# Mutational analysis of a nanobody against a hemerythrin-like protein

The target is a hemerythrin-like domain-containing protein from Rhodospirillales.

Target sequence, possibly a single domain: MQDGQAEMDGEHRIQVGLIAALERALEAGASADEVRALVEQLLDFTDVHFMSEMVLMRFAAYPDIGGHETEHDRLMEQLRRIQAGFDLGDSDVMMAESQVLRHLLVEHIRTHDLLFSQFMSTQAAPA

Starting nanobody, numbered sequentially like the target: QVQLQESGGGLVQAGGSLRLSCAASGNTHSLFIMGWYRQAPGKEREFVAAINLFGGASYADSVKGRFTISRDNAKNTVYLQMNSLKPEDTAVYYCASMNGDYWGQGTQVTVSS

The two are predicted to dock like this:
């Protein structure tokens, strides 16, 4: 259980790093090919990560799985807005939507880490 | 740290094929997204392909359908299969981590007409 949390924390770092890489690429005027690759990789990683997170929560019988699934849906919608901005060739929209995603993701990570870690600590606490 | 080492470059005639390899060593657990870039003389380095730990691949439009990126996670090695090579593919090819600042030293690919 503790190893699963450490793995999730590492994956959160990768997610934030990918968003930062996308923002840096947009600011630097990187090619459409590189920007598309970053968007594709961010979508693919985030989808897999959220699935892994839901599996961990179900295994641990976390009480508020539904609330977290709703948060995941909101974050995935934000990712789709970034992709739509790319499809339109609108780097300003992509940057704005990326900044919104980063804010929402950081708050999700902070809230998720606190609440889930507290729950897992009560499950592992000495008798 | 991470060390990346490319191999497999060389001289090939147009229409030919080459396979590049990138062996990673060191602290490789941080290498979630690996990629290939290339730089022709007098040009800026450009993106070629990327692959994540789960096998999802992304390609520059100019190589899509001709190049295939793959990885063997057990060997910490990423491959670039380059088919239907054109003279404009002539460049130094660099292996790199897309989510970090690790770069190989590069391998020369020369496609003669």
């Amino acid at each position: 259980m503790q190893d699963g949390q450490a793995e999730m924390d590492g994956e959160h770092r990768i997610q934030v790093g990918l968003i930062a890489a996308l923002e840096r690429a947009l600011e630097a005027g990187a090619s459409a090919d590189e920007v598309r690759a970053l968007v594709e990789q961010l979508l693919d990683f985030t989808d897999v990560h959220f699935m892994s997170e839901m599996v961990l929560m179900r295994f641990a019988a976390y009480p508020d799985i539904g609330g977290h699934e709703t948060e995941h849906d909101r974050l995935m919608e934000q990712l789709r807005r970034i992709q739509a901005g790319f499809d339109l060739g609108d780097s300003d929209v992509m940057m704005a939507e990326s900044q919104v995603l980063r804010h929402l993701l950081v708050e999700h990570i902070r809230t998720h880490d606190l609440l889930f870690s507290q729950f897992m600590s009560t499950q592992a606490a000495p008798a | 740290q991470v060390q990346l080492q490319e191999s497999g470059g060389g001289l090939v005639q147009a229409g030919g094929s080459l396979r590049l390899s990138c062996a990673a060593s060191g602290n490789t657990h941080s290498l979630f997204i690996m990629g290939w870039y290339r730089q022709a003389p007098g040009k800026e380095r450009e993106f070629v392909a990327a692959i994540n730990l789960f096998g999802g691949a992304s390609y520059a439009d100019s190589v899509k359908g001709r190049f295939t990126i793959s990885r063997d996670n057990a060997k910490n090695t990423v491959y670039l299969q380059m088919n239907s090579l054109k003279p404009e593919d002539t460049a130094v090819y660099y292996c790199a981590s897309m989510n970090g600042d690790y770069w190989g030293q590069g391998t020369q690919v020369t496609v003669s007409s």

Every statement about binding rests on predicted structures, and neither the structures nor the outcomes have been measured.

## 1. N52T/S58K

The N52T/S58K mutant shows far poorer predicted binding than the starting design. In the original CDR2, N52 hydrogen-bonds to target Q41 and D44, while S58 lies against target A37 and hydrogen-bonds to E40 and Q41. The mutant has no reliable pose. Branched threonine or long lysine may disrupt this close polar network, and the starting design remains the working design.

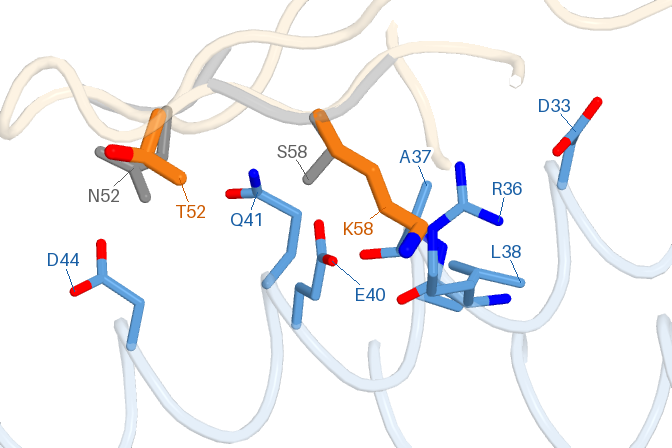
N52T/S58K laid onto the earlier pose near target A37, E40, Q41 and D44, with old side chains gray, new ones orange and target residues blue. In every panel, a dashed line is a polar contact in that particular model; the description keeps to bonds found in a majority of the models.

## 2. I33L/F54Q/Y59I

If the binder is given I33L/F54Q/Y59I, it will likely bind far worse. Beforehand, I33 in CDR1 touches target L18 and Q41. In CDR2, F54 meets target V48 and the Y59 backbone hydrogen-bonds to target R36. The mutant cannot be placed with confidence and is dropped. Glutamine removes an aromatic surface, but the three effects cannot be separated.

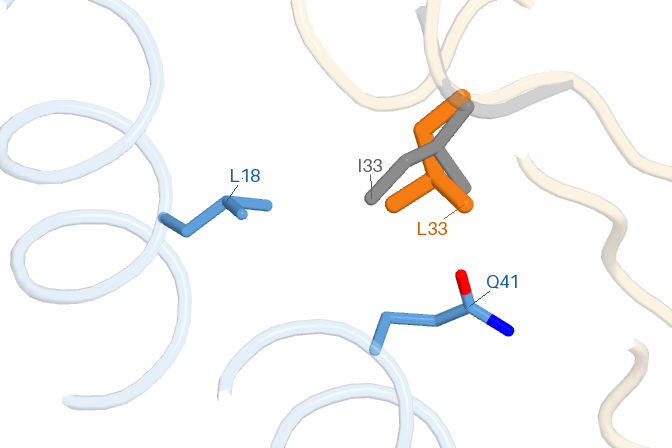
I33L laid onto the earlier pose beside target L18 and Q41.

## 3. N99L

Under N99L, predicted affinity rises sharply. The CDR3 asparagine only grazes target L18, whereas leucine rests against it and gains a backbone hydrogen bond to target R24. A nonpolar side chain plausibly covers L18 better in this setting, even though binder I33 loses its own contact there and binder N52 loses its bond to target D44. This mutant becomes the working design.

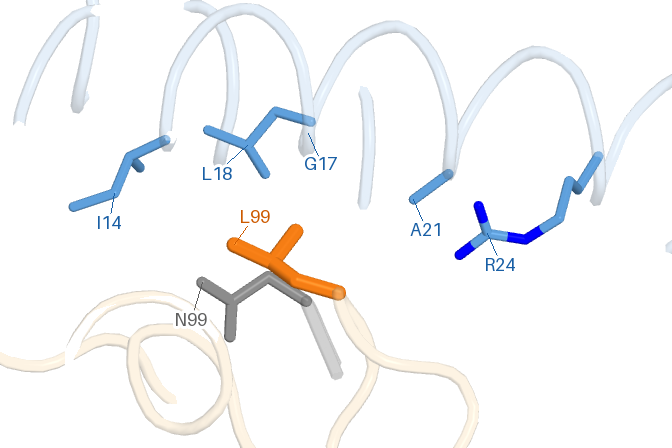
N99L with target I14, G17, L18, A21 and R24.

## 4. I33L/F54Y/L99N

For I33L/F54Y/L99N, the prediction is much weaker binding than the working design. Binder I33 starts against target Q41 and binder F54 against target F45, and no dependable pose emerges after mutation. Restoring asparagine undoes the preceding gain in nonpolar surface near target L18, which may contribute, though the other mutations could also matter. The working design is kept.

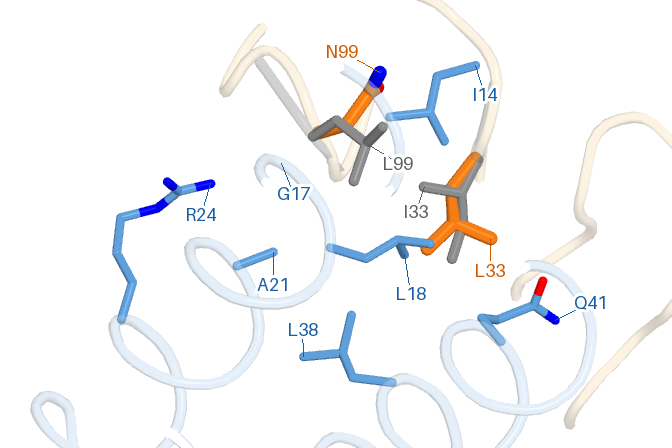
L99N and I33L laid onto the earlier pose near target L18, R24 and Q41.

## 5. H29S/G56R/S58N

The computed verdict on H29S/G56R/S58N is improved binding. In CDR2, R56 keeps the glycine's backbone hydrogen bond to target Q41 and adds packing and a salt bridge with target D44. N58 preserves the serine's contacts with target A37, E40 and Q41. In CDR1, S29 only skims target I14, which histidine rested against.

Elsewhere, binder I33 regains target L18, L99 reaches target I14, and Y59 loses its bond to target R36. The new charge pair is an attractive explanation, although it is not tested alone. All three mutations are carried forward.

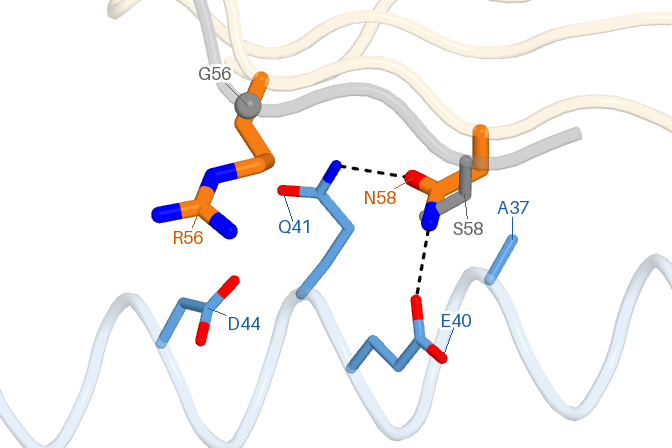
G56R and S58N with target A37, E40, Q41 and D44.

## 6. Y59H

The predicted outcome of Y59H is essentially no change in binding. Neither tyrosine nor histidine makes a persistent target contact from this CDR2 position, which probably explains the tolerance. Tyrosine is retained.

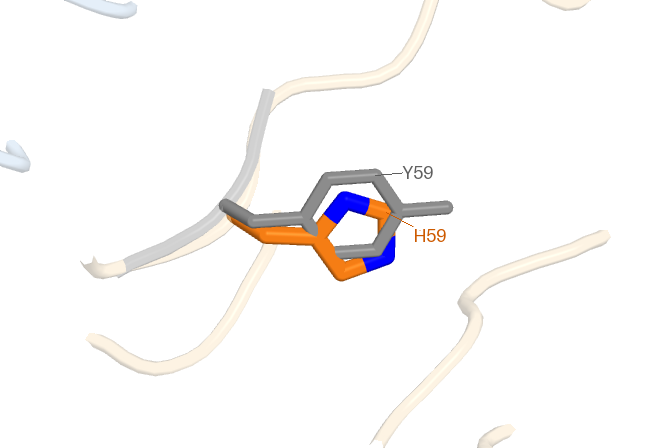
Y59H, with no target residue near enough to be drawn.

## 7. F32V/L99R/D101M

The F32V/L99R/D101M mutant shows much poorer computed binding. In the working design, F32 of CDR1 spans target I14 and F45, while in CDR3, L99 covers target I14, G17 and L18 and D101 brushes target R24. The mutant finds no convincing pose and is discarded. Valine may be too small to replace the ring, and arginine would bring positive charge to a nonpolar patch beside target R24.

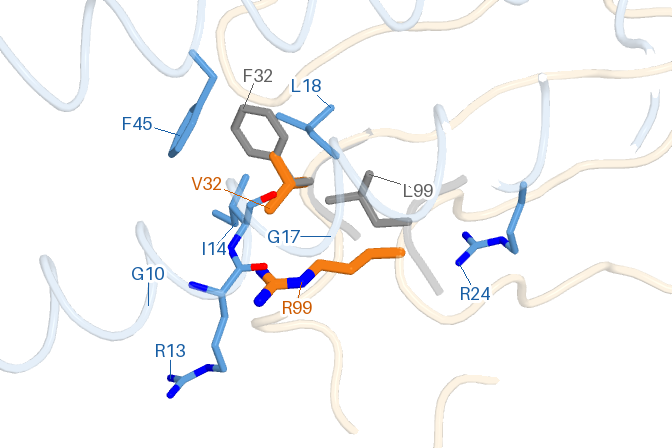
F32V and L99R laid onto the earlier pose near target I14, L18, R24 and F45.

## 8. F32Y/R56K/L99T

Given F32Y/R56K/L99T, the binder will likely bind about as well as before. Y32 keeps the contacts with target I14 and F45 and also reaches L18. K56 reproduces arginine's interactions with target Q41 and D44. T99 still touches target L18 but gives up I14, G17 and the backbone bond to R24, while binder K64 is no longer close to the like-charged target R36.

Conserving the ring and the positive charge seems sufficient here, although gains and losses may cancel. The working design is unchanged.

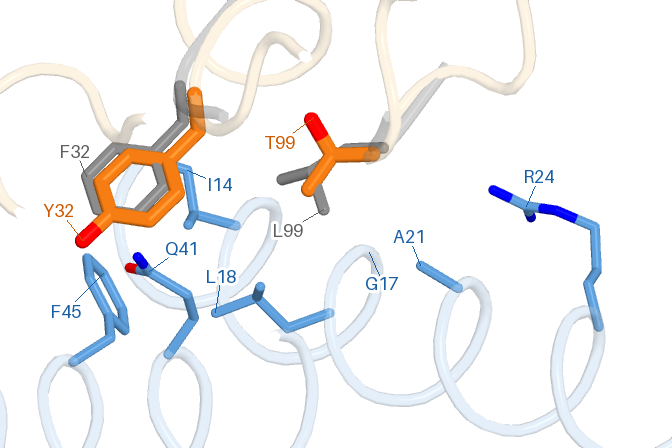
F32Y and L99T with target I14, L18, R24 and F45.

## 9. S29W/F32L/N58H

Under S29W/F32L/N58H, modelled affinity falls steeply. Binder S29 previously makes only glancing contact, but F32 bridges target I14 and F45, and N58 hydrogen-bonds to target E40 and Q41. With no trustworthy pose, the cause is uncertain. Losing the ring at 32 or crowding target A37 with histidine are both plausible, and the mutant is set aside.

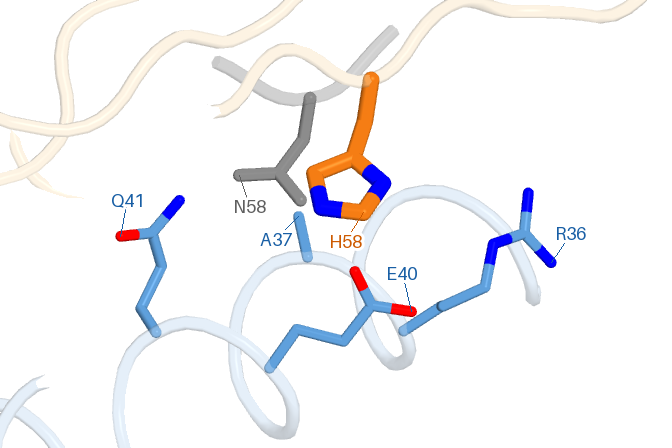
N58H with target R36, A37, E40 and Q41.

## 10. S30D/I33L

Binding of S30D/I33L is predicted to improve on the working design. CDR1 position 30 has no steady partner as either serine or aspartate, and L33 retains the contact with target Q41 while losing L18. These contacts do not explain the gain. The pair is carried forward, and its result shows that leucine at 33, also present in mutants 2 and 4, is acceptable in at least this context.

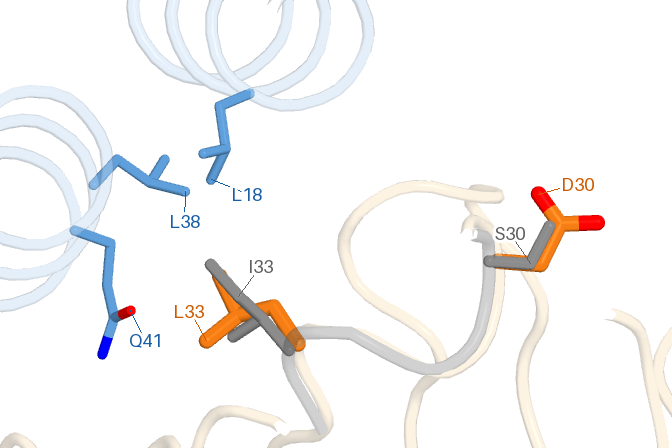
S30D and I33L with target L18, L38 and Q41.

## 11. F32L/L33F/F54A

The verdict on F32L/L33F/F54A is greatly reduced predicted binding. The mutations affect binder F32 on target I14 and F45, L33 on target Q41, and F54, which by now only brushes target F45. No credible pose results, so the working design stands. F32L recurs from mutant 9, which casts suspicion on the loss of that ring without isolating it.

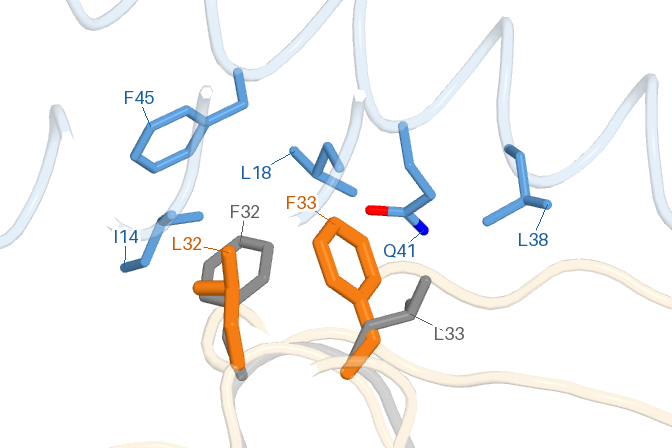
F32L and L33F laid onto the earlier pose near target I14, L38, Q41 and F45.

## 12. S29N/L33F/R56S

The modelled outcome of S29N/L33F/R56S is a loss in binding. Binder N29 remains peripheral, and F33 extends its contacts from target Q41 to A37 and L38. However, S56 loses arginine's salt bridges to target E40 and D44 and its backbone bond to Q41, and binder N58 also lets go of Q41. The added packing apparently cannot compensate for the depleted polar network, and the mutant is not kept.

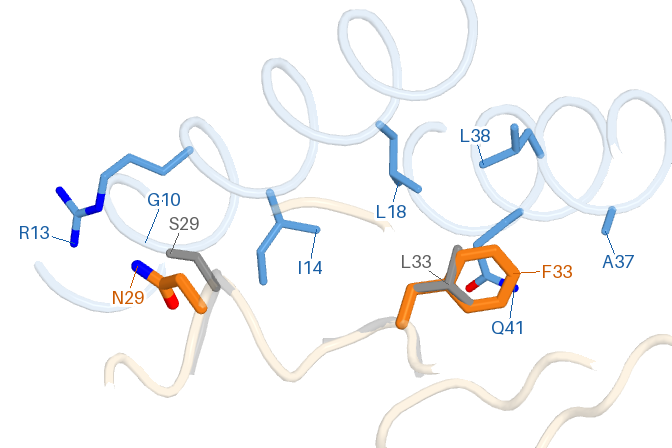
S29N and L33F with target R13, I14, A37, L38 and Q41.

## 13. L33M/D101R

The L33M/D101R mutant shows far weaker predicted binding. The working design places L33 against target Q41 and D101 against target R24, whereas the mutant has no well-defined pose. Reversing the charge at 101 could repel R24, though a cost from the longer, flexible methionine cannot be excluded. Neither mutation is adopted.

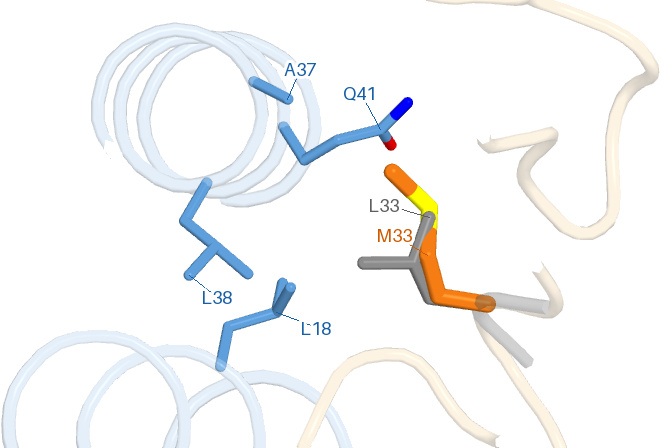
L33M laid onto the earlier pose near target L18, A37, L38 and Q41.

## 14. S29P/F32D/L33D

With S29P/F32D/L33D, the binder will likely bind much worse. Two carboxylates replace the hydrophobic side chains that meet target I14, F45 and Q41, and the model settles on no reliable arrangement. Burying charges there would probably be costly, and proline at the lightly contacting position 29 may also constrain CDR1. The working design is retained.

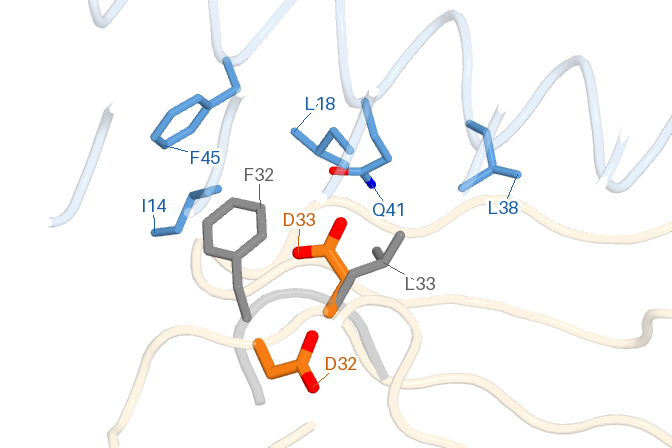
F32D and L33D laid onto the earlier pose near target I14, L18, Q41 and F45.

## 15. F32M/L99F

Under F32M/L99F, computed affinity drops markedly. Binder M32 keeps target I14 but loses F45, while F99 maintains leucine's contacts with target I14, G17, L18 and R24. The pose shifts, and binder D101 parts from target R24. Methionine may be a poor substitute for the ring, or the bulkier F99 may displace the binder. The mutant is discarded.

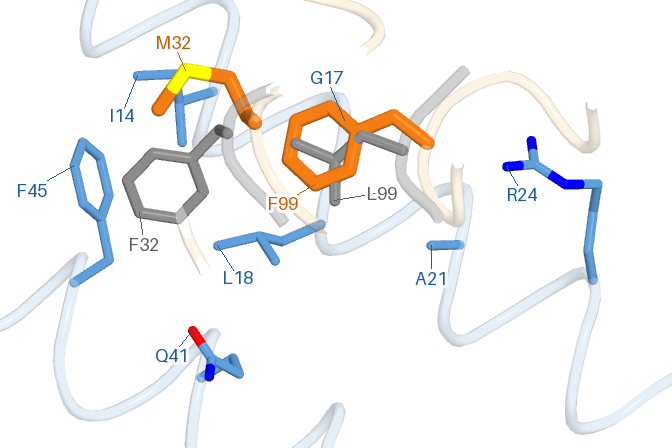
F32M and L99F with target I14, G17, L18, R24 and F45.

## 16. L99N

For L99N, predicted binding is about the same as that of the working design. Asparagine retains target G17 and L18 but loses I14 and the backbone bond to R24. Meanwhile, binder S29 settles against target R13 and I14, and binder D30 forms a salt bridge with R13.

These CDR1 contacts may offset the loss, which would explain why a position so influential in mutant 3 matters little here. The value of leucine evidently depends on the rest of the binder. It stays in the working design.

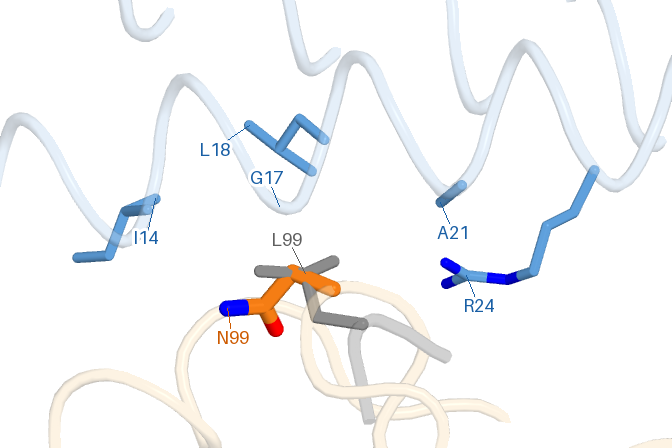
L99N with target I14, G17, L18, A21 and R24.

## 17. F32W/M98E/L99E

The computed verdict on F32W/M98E/L99E is severely reduced binding. Binder M98 originally lies against target L38 and hydrogen-bonds through the backbone to R24, while F32 and L99 cover the patch around target I14. In the mutant, the pose moves and none of these positions holds a steady contact. Glutamates probably suit this nonpolar surface poorly, and tryptophan may be too large. None of the mutations is kept.

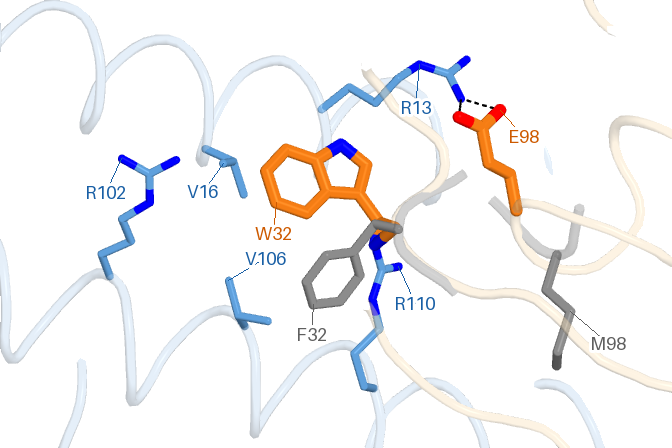
F32W and M98E, with the old binder laid onto the new pose, near target R13, V16, R102, V106 and R110.

## 18. N52K

The predicted outcome of N52K is a large loss in binding. Lysine still touches target Q41 but lacks asparagine's hydrogen bond to it, and binder R56 loses its backbone bond to the same residue. A new contact between binder S29 and target R13 does not make up for this. The single mutation suggests that the fit of a short amide at Q41 matters more than extra positive charge near this acidic helix. Asparagine is retained.

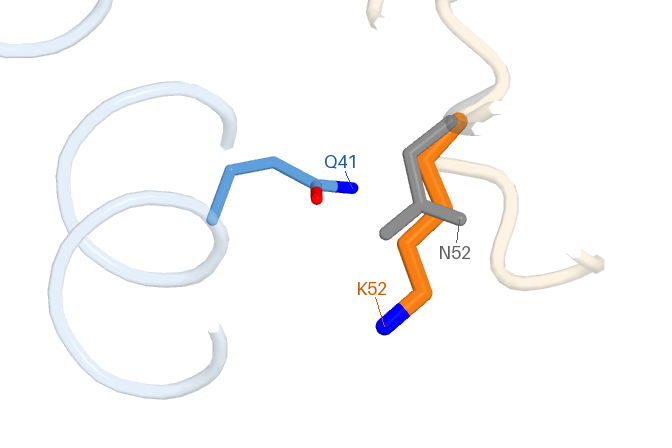
N52K beside target Q41.

## 19. S29Y

The S29Y mutant shows essentially unchanged predicted binding. Serine only skims target R13 and I14, whereas tyrosine lies against both and reaches G17. Binder D101, however, loses its contact with target R24. Extra surface at this edge appears to bring no net benefit, and serine stays.

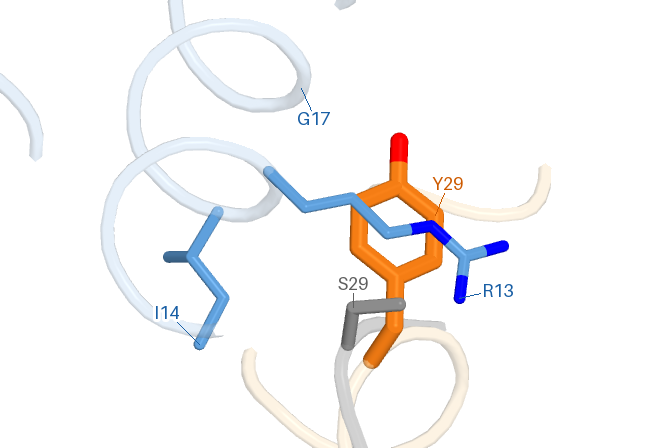
S29Y with target R13, I14 and G17.

## What the predictions favor

The best design overall is mutant 10, which carries H29S/S30D/I33L/G56R/S58N/N99L. It has a confidently modelled interface and is predicted to bind far better than the starting design.

Final sequence: QVQLQESGGGLVQAGGSLRLSCAASGNTSDLFLMGWYRQAPGKEREFVAAINLFGRANYADSVKGRFTISRDNAKNTVYLQMNSLKPEDTAVYYCASMLGDYWGQGTQVTVSS

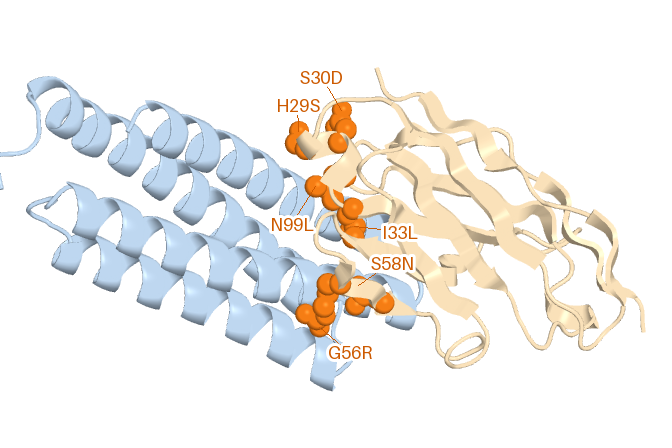
The final complex, with the target pale blue, the binder pale orange and side chains that differ from the start as orange spheres.

Along the target helix bearing E40, Q41 and D44, the predictions favor precise hydrogen bonding and a well-placed positive charge. Binder N52 pairs with target Q41, a small polar residue at 58 fits beside A37, and arginine or lysine at 56 reaches the acidic side chains. Binder position 33 also meets Q41 and accommodates leucine or isoleucine.

On the nonpolar surface formed by target I14, L18, L38 and F45, the predictions favor phenylalanine or tyrosine at binder position 32, with methionine retained at 98. Every mutant with another residue at 32 is predicted to bind far worse, although each carries additional mutations. Leucine is favored at 99, but threonine and asparagine can be tolerated in a suitable background.

Binder framework residues Y37, F47, A60 and D61 complete the interface around target D33, E34, R36 and A37, and their preferences are untested. Positions 29 and 59 each accept a substitution with little predicted effect. The clearest change to avoid is lysine at 52. With less certainty, since the evidence comes from combined mutations, the predictions also disfavor charges at 32, 33, 98 or 99, larger side chains at 58, loss of the positive charge at 56, and replacement of D101 beside target R24.